The target is an SDR family oxidoreductase from Paenibacillaceae.

Target sequence: MFRQLACEAGPQGIRVICLRSSGSRDMPGVREAMRIHANNAGISIEELEANNAESTLLKKLPKLAEVADVAVLLASDRASTITGAIANVTCGGIVD

Starting binder: SPRPRLVLIPIIYDPETGEREPNLVLKNPPPPEEVRALVLQALSADWTPEKIARYRALSRRIIRAMIKKTKSDEEIDKLIAELRKIIQ

The predicted pose of the binder on its target:
């Protein structure tokens, strides 16, 4: 469990974060998974992507560049108090 | 001098085990451009089960060595370079 790792790392000044992302078709792994799912469901990949976006709170899916930007923010010293956390970068697709 | 620390961008979820690995491990992070490039590279990579297993094993070794201080900065840097080659 990464939380135990964060506990061990904290005294050494090491922050440990799980960046959990969803995404759109501009991510190759996401694109392939969507292609398979759309084919199995008998709908287009465009329809599947639209359905996935509609299920989110922001009504969109994050793009590759947007997830990378969040990683930059979490790496900055303005996020220095964040460790031992899961950051959901899903436009509200996963809520906790 | 400060040691740039590894930003690990492993596969977060292993469907066979359900285990979660951290993908950001930060101490004195590298410049923002390098962090961004690393994350873009990892998110764009063609992850095969073999690459996933290799990346996870090496990243765990690096993280443990950083926490327990069992390796020098130079040894850690070499392991990080090896880690990054897996996703090239």
């Amino acid at each position: 469990m990464f939380r135990q790792l964060a506990c061990e790392a904290g005294p050494q000044g090491i922050r440990v974060i799980c960046l959990r992302s969803s995404g759109s078709r501009d991510m190759p792994g996401v694109r392939e998974a969507m292609r398979i799912h759309a084919n199995n469901a008998g709908i287009s990949i465009e329809e599947l992507e639209a359905n996935n976006a509609e299920s989110t709170l922001l009504k969109k899916l994050p793009k590759l560049a947007e997830v990378a930007d969040v990683a930059v923010l979490l790496a900055s010293d303005r996020a220095s108090t964040i460790t031992g956390a899961i950051a959901n970068v899903t436009c509200g697709g996963i809520v906790d | 001098s400060p040691r740039p620390r590894l930003v690990l961008i492993p596969i977060i979820y292993d469907p066979e085990t359900g285990e979660r690995e951290p993908n950001l491990v930060l101490k004195n992070p590298p410049p923002p451009e390098e962090v961004r490039a690393l994350v873009l590279q990892a998110l764009s990579a063609d992850w095969t089960p073999e690459k996933i297993a290799r990346y996870r094993a090496l990243s765990r070794r690096i993280i443990r060595a950083m926490i327990k201080k069992t390796k020098s900065d130079e040894e850690i840097d070499k392991l990080i370079a090896e880690l990054r080659k897996i996703i090239q």

Every structure and effect on binding described here is predicted by computer, not measured.

## Candidate 1

Q: Binder Leu40 packs against target Leu64 and Ala68, and binder Ile67 against target Leu5, Glu8 and Ala9. What follows from Leu40 to Phe with Ile67 to Ala?

A: Predicted affinity is lower. The binder shifts, Phe40 keeping only target Leu64 and Ala67 only target Ala9. Alanine may be too small to cover this patch, though either edit could be responsible.

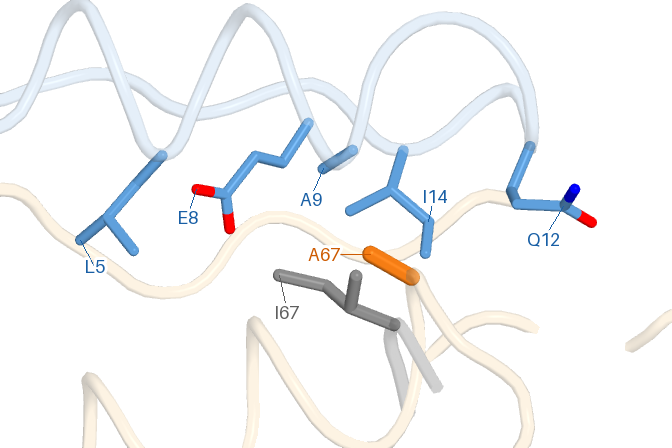
Ile67 to Ala near target Leu5, Glu8 and Ala9, with the old side chain gray, the new one orange and target residues blue. In every panel, a dashed line is a polar contact in that particular model; the text goes by what most predictions agree on, which may be fewer bonds.

## Candidate 2

Q: Binder Leu26 pairs backbones with target Arg15 and touches target Ala75, while binder Val35 contacts target Val72 and Ala75. What about Leu26 to Val with Val35 to Leu?

A: Predicted affinity is about the same, so the parent sequence stays. Those contacts persist, although Val26 no longer packs against target Arg15. Both sites seem to tolerate a modest change in hydrophobic size.

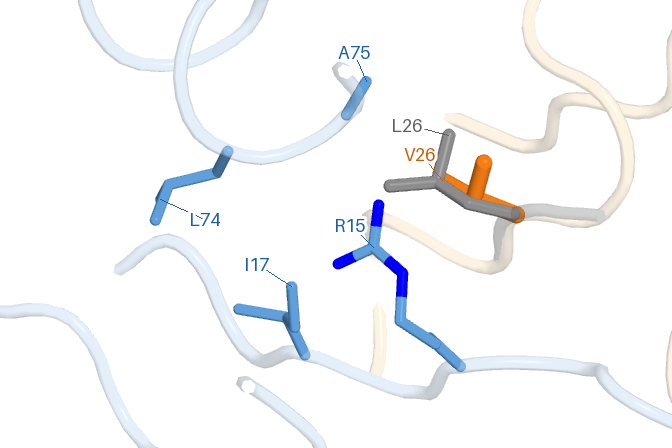
Leu26 to Val near target Arg15 and Ala75.

## Candidate 3

Q: Binder Arg20 lies near the like-charged target Arg20, and binder Ser44 grazes target Pro28 and Leu64. How does Arg20 to Gln with Ser44 to Gly fare?

A: It matches the parent sequence in silico and is not kept. Gln20 rests against target Ile86, and Gly44 remains peripheral. Removing the repulsion brings no evident gain in this pairing.

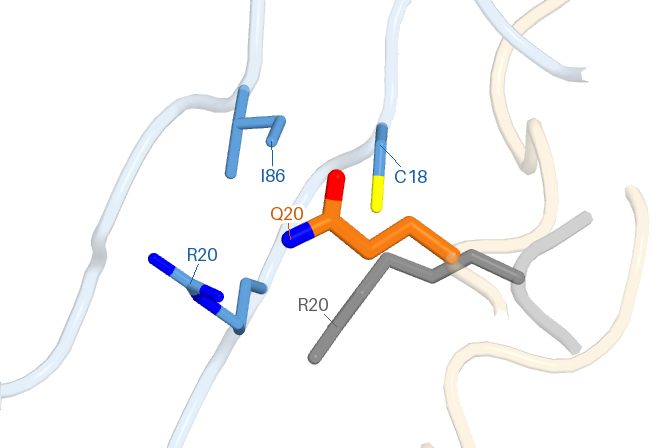
Binder Arg20 to Gln near target Cys18, Arg20 and Ile86.

## Candidate 4

Q: Binder Leu26 meets target Arg15 and Ala75, and binder Leu40 meets target Leu64 and Ala68. What does Leu26 to Glu with Leu40 to Ile do?

A: Predicted affinity is far lower. Ile40 retains both partners, but Glu26 loses steady contact as the binder moves. A charge probably suits this hydrophobic site poorly.

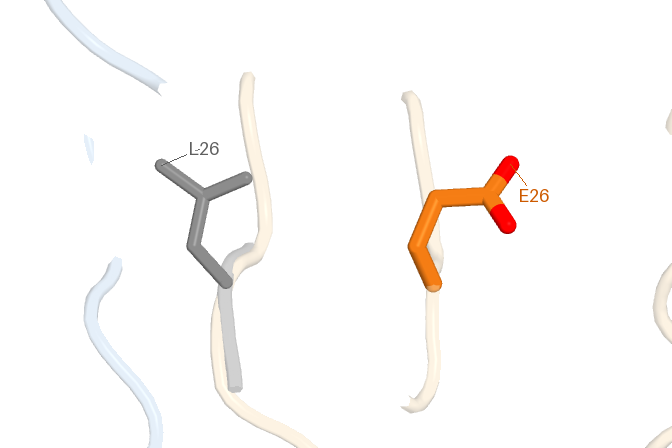
Leu26 to Glu, with the parent overlaid on the new pose.

## Candidate 5

Q: Binder Leu24 pairs backbones with target Ile17 and packs against target Ile17, Leu19, Ala71 and Leu74. Binder Leu26 lies on target Arg15 and Ala75. What of Leu24 to His with Leu26 to Lys?

A: The pair is expected to reduce affinity sharply. The complex cannot be modelled reliably, so new contacts are unknown. Burying polar groups against this greasy surface is plausibly costly.

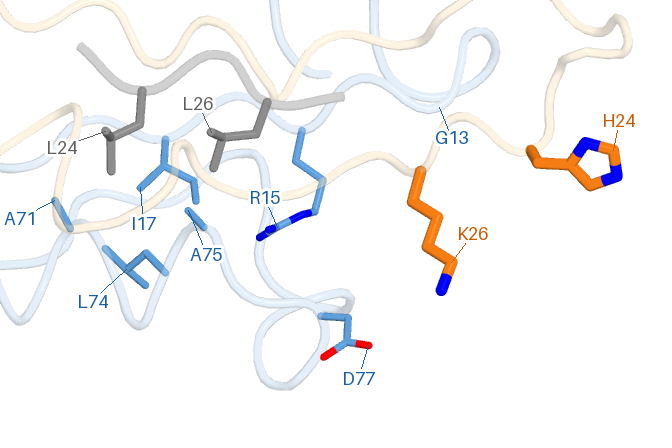
Leu24 to His and Leu26 to Lys, overlaid on the parent's pose near target Arg15, Ile17, Ala71 and Ala75.

## Candidate 6

Q: Binder Asn23 hydrogen-bonds to the backbones of target Ile17 and Leu19, and binder Pro29 touches target Ala75. What happens with Asn23 to Met and Pro29 to Leu?

A: The candidate underperforms in silico. In a shifted pose, Met23 contacts target Met1 instead, and Leu29 only brushes target Ala75. Disrupted strand pairing may explain the loss.

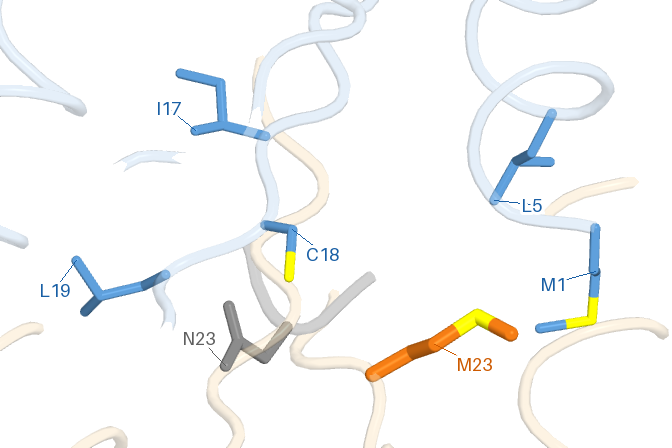
Asn23 to Met near target Met1, Ile17 and Leu19.

## Candidate 7

Q: Binder Leu24 nestles among target Ile17, Leu19, Ala71 and Leu74, and binder Leu40 against target Leu64 and Ala68. How do Leu24 to Ser and Leu40 to Met compare?

A: Predicted affinity is much lower. Met40 keeps its partners, while the binder shifts and Ser24 makes no lasting contact. Serine is probably too small and polar to anchor the strand.

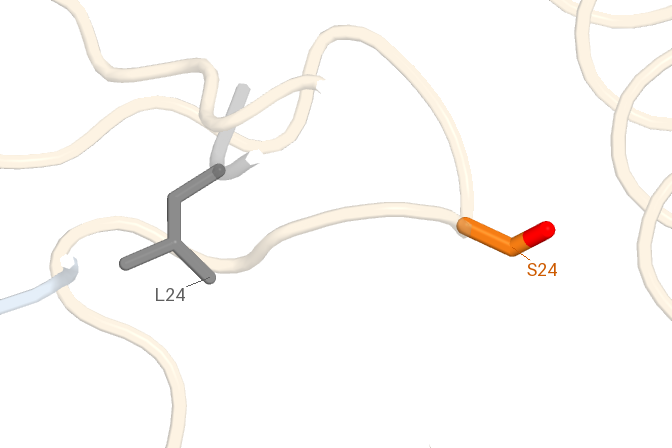
Leu24 to Ser, with the parent overlaid on the new pose.

## Candidate 8

Q: Binder Ile9 has no stable target contact, and binder Arg20 faces target Arg20. What results from Ile9 to Glu with Arg20 to Gln?

A: Predicted affinity is higher, and this becomes the parent sequence. Glu9 stays off the target. The strand pairing rearranges: binder Gln20 and Pro22 form backbone hydrogen bonds with target Ser21 and Leu19, while binder Asn23 releases target Ile17. This may explain the gain, but Gln20 brought none in candidate 3, so it cannot take sole credit.

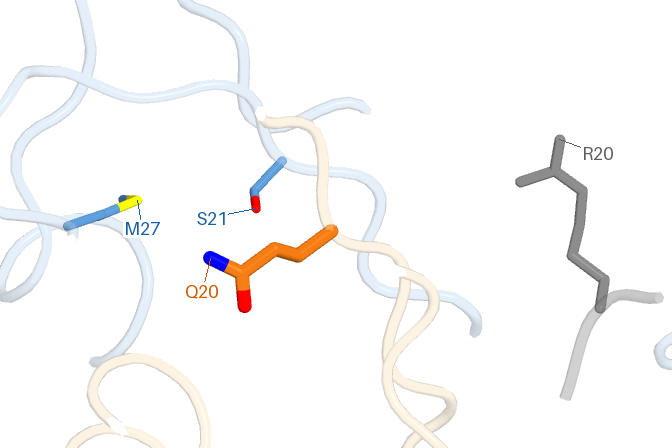
Binder Arg20 to Gln near target Ser21 and Met27, with the earlier binder overlaid on the new pose.

## Candidate 9

Q: Binder Glu21 touches target Cys18 and forms a salt bridge with target Arg20. Binder Ile67 contacts target Glu8 and Ala9. What about Glu21 to Ile with Ile67 to Pro?

A: Together they are expected to reduce affinity greatly. Ile21 merely skims target Cys18, and Pro67 touches target Ala9 and Ile14. The salt bridge is gone, and proline may also distort the binder's second helix.

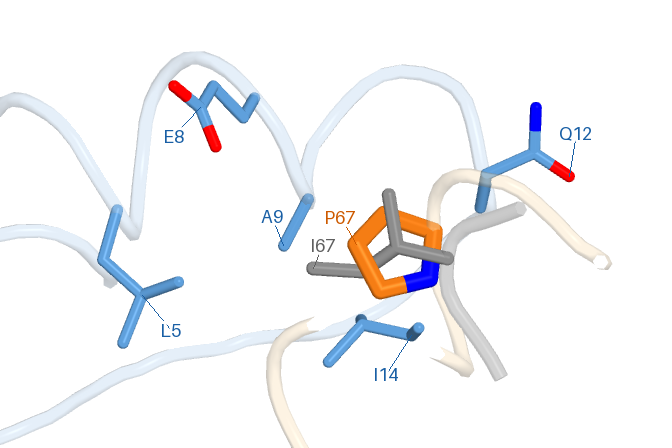
Ile67 to Pro near target Glu8, Ala9 and Ile14.

## Candidate 10

Q: Neither Gln41 nor Arg61, in the binder's helices, consistently touches the target. What do Gln41 to Lys and Arg61 to Glu do?

A: Predicted affinity is essentially unchanged, and neither is kept. Both new residues remain outside the interface, where charge presumably matters little.

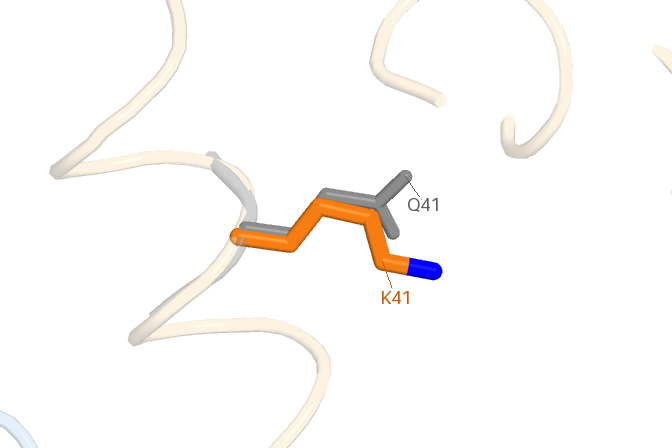
Gln41 to Lys, with no target residue close enough to draw.

## Candidate 11

Q: Binder Glu21 pairs its charge with target Arg20, and binder Val25 lies against target Val16. What follows from Glu21 to Arg with Val25 to Ser?

A: The candidate underperforms badly in silico. Arg21 just grazes target Gly29, and Ser25 has no steady partner. Charge reversal and lost hydrophobic packing could both contribute.

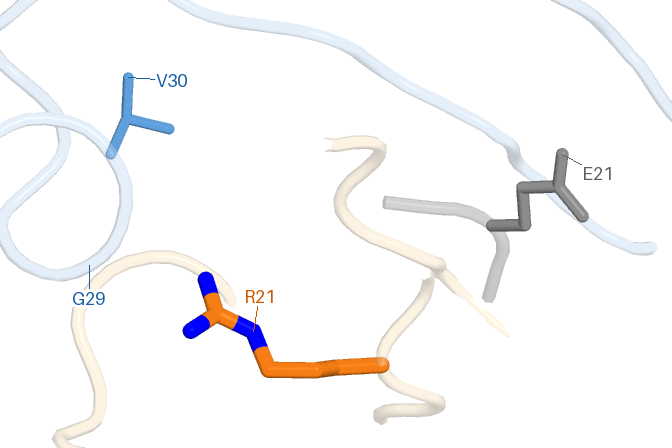
Glu21 to Arg near target Gly29 and Val30, with the parent overlaid on the new pose.

## Candidate 12

Q: Binder Leu43 contacts target Leu64 and Val67, and binder Ile67 contacts target Glu8 and Ala9. How does Leu43 to Val with Ile67 to Arg fare?

A: Predicted affinity is far lower. The binder shifts, Val43 trades target Val67 for Met27, and Arg67 forms a salt bridge with target Glu8. That bridge apparently cannot offset the disturbed packing.

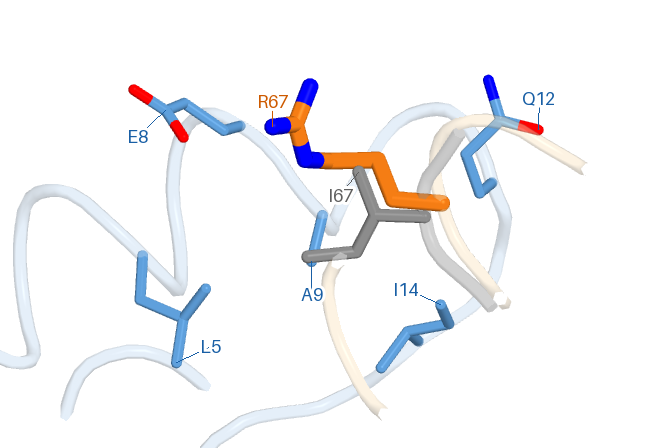
Ile67 to Arg near target Glu8 and Ala9.

## Candidate 13

Q: Binder Pro22 packs against target Leu19 and bonds to its backbone, while binder Arg56 has no steady partner. What of Pro22 to Phe with Arg56 to Lys?

A: The pair is expected to enhance affinity and enters the parent sequence. Phe22 keeps the backbone bond, Lys56 stays clear, and binder Tyr13 and Pro15 now reach target Met27. Phenylalanine may suit a strand better than proline, though its effect is not isolated.

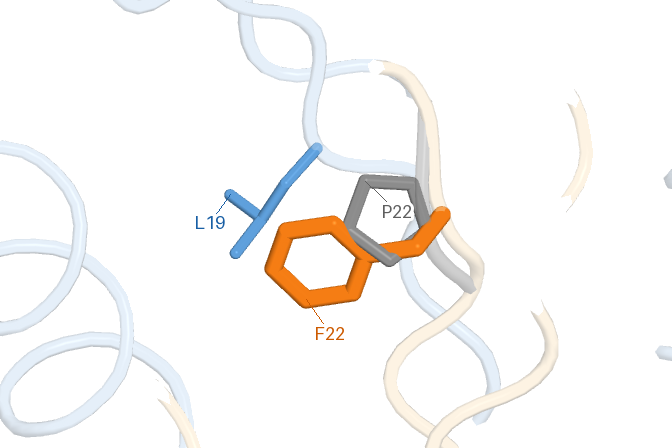
Pro22 to Phe beside target Leu19.

## Candidate 14

Q: Binder Tyr13 packs against target Met27 and hydrogen-bonds to the backbone of target Pro28. Binder Lys56 makes no steady contact. What happens with Tyr13 to Phe and Lys56 to Arg?

A: It outperforms the parent sequence in silico and replaces it. Phe13 only brushes target Met27, and the restored Arg56 grazes target Met1. These faint contacts do not explain the gain.

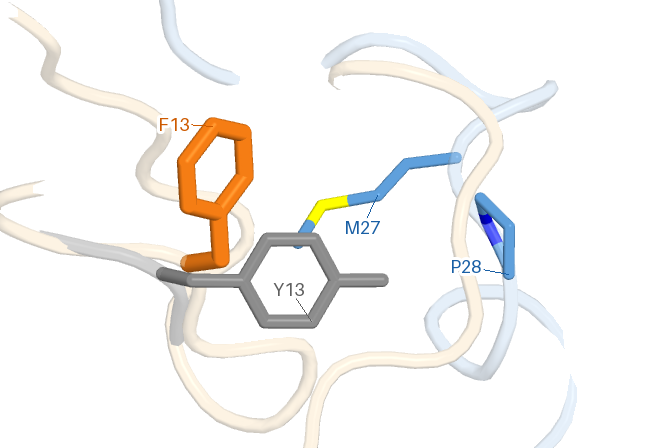
Tyr13 to Phe near target Met27 and Pro28.

## Candidate 15

Q: Binder Phe13 skims target Met27, and binder Glu21 rests on target Cys18 and Arg20. What does Phe13 to Tyr with Glu21 to Trp do?

A: Predicted affinity is lower. Tyr13 regains its hydrogen bond to target Pro28, while Trp21 contacts only target Arg20. Losing the acid beside that arginine may hurt, as may restoring tyrosine.

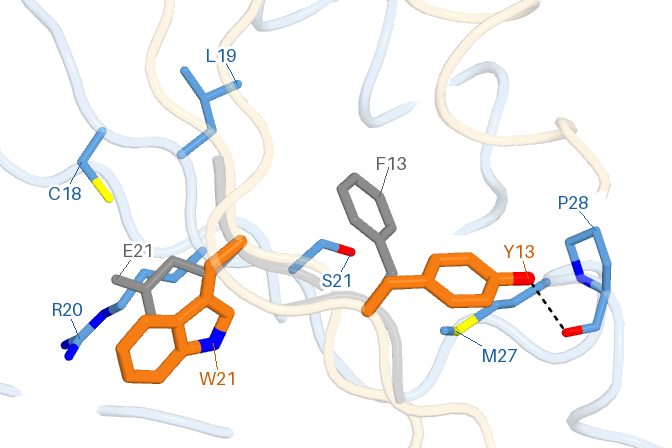
Glu21 to Trp and Phe13 to Tyr near target Cys18, Arg20, Met27 and Pro28.

## Candidate 16

Q: Binder Glu19 lightly touches target Ser21, Ser22 and Met27, and binder Ala45 grazes target Pro28. What about Glu19 to Arg with Ala45 to Pro?

A: These edits are expected to reduce affinity. Arg19 lies near target Arg20, Pro45 loses contact, and binder Pro15 and Gly18 leave the target loop around Gly23 and Met27. Charge repulsion is a plausible cause.

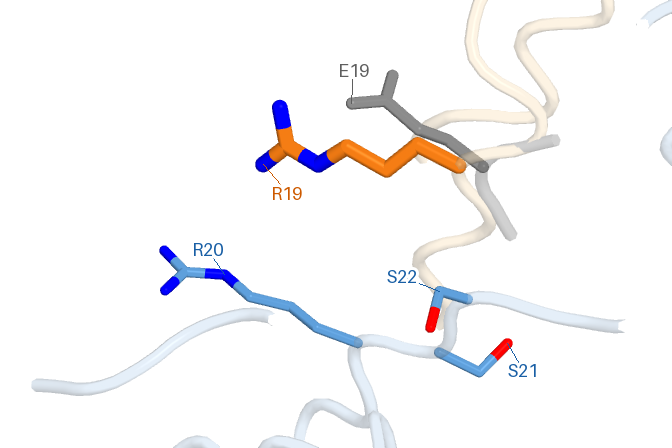
Glu19 to Arg near target Arg20, Ser21 and Ser22.

## Candidate 17

Q: Binder Ala45 brushes target Pro28, and binder Lys69 hydrogen-bonds to target Gln12. What results from Ala45 to His with Lys69 to Glu?

A: Predicted affinity holds about level, and the parent sequence stays. His45 and Glu69 only skim those same partners, suggesting that the hydrogen bond is dispensable.

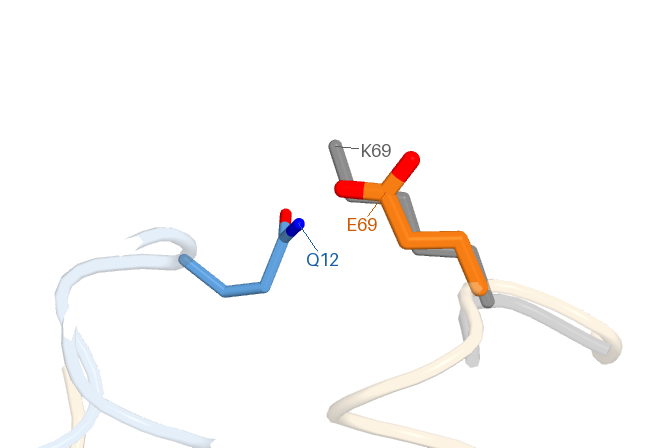
Lys69 to Glu beside target Gln12.

## What the target wants

The best design is candidate 14, which carries Ile9 to Glu, Tyr13 to Phe, Arg20 to Gln and Pro22 to Phe. Its interface is modelled confidently, and its predicted affinity is far higher than the starting binder's.

Final binder: SPRPRLVLEPIIFDPETGEQEFNLVLKNPPPPEEVRALVLQALSADWTPEKIARYRALSRRIIRAMIKKTKSDEEIDKLIAELRKIIQ

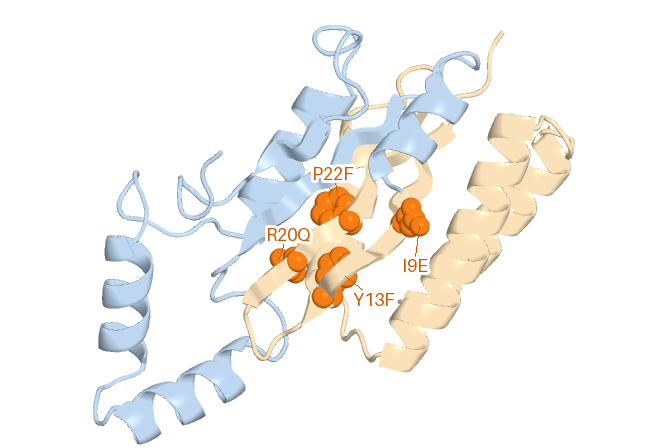
The final complex, with the target pale blue, the binder pale orange and side chains that differ from the start as orange spheres.

The predictions favor a binder strand whose Gln20, Phe22, Leu24 and Leu26 pair backbones with target Ser21, Leu19, Ile17 and Arg15. Binder positions 24 to 26 appear to need hydrophobic side chains, with valine tolerated at 26. On the helices, aliphatic residues at binder positions 35, 39, 40 and 43 cover the target surface from Leu64 to Ala75, binder Arg36 pairs with target Asp69, and binder Ile67 rests on target Glu8 and Ala9.

Near target Arg20, the predictions favor acidic or neutral polar residues: binder Glu19, Gln20 and Glu21. Although edits always came in pairs, the results argue against arginine at these binder positions, polar residues at 24 to 26, and alanine, proline or arginine at 67.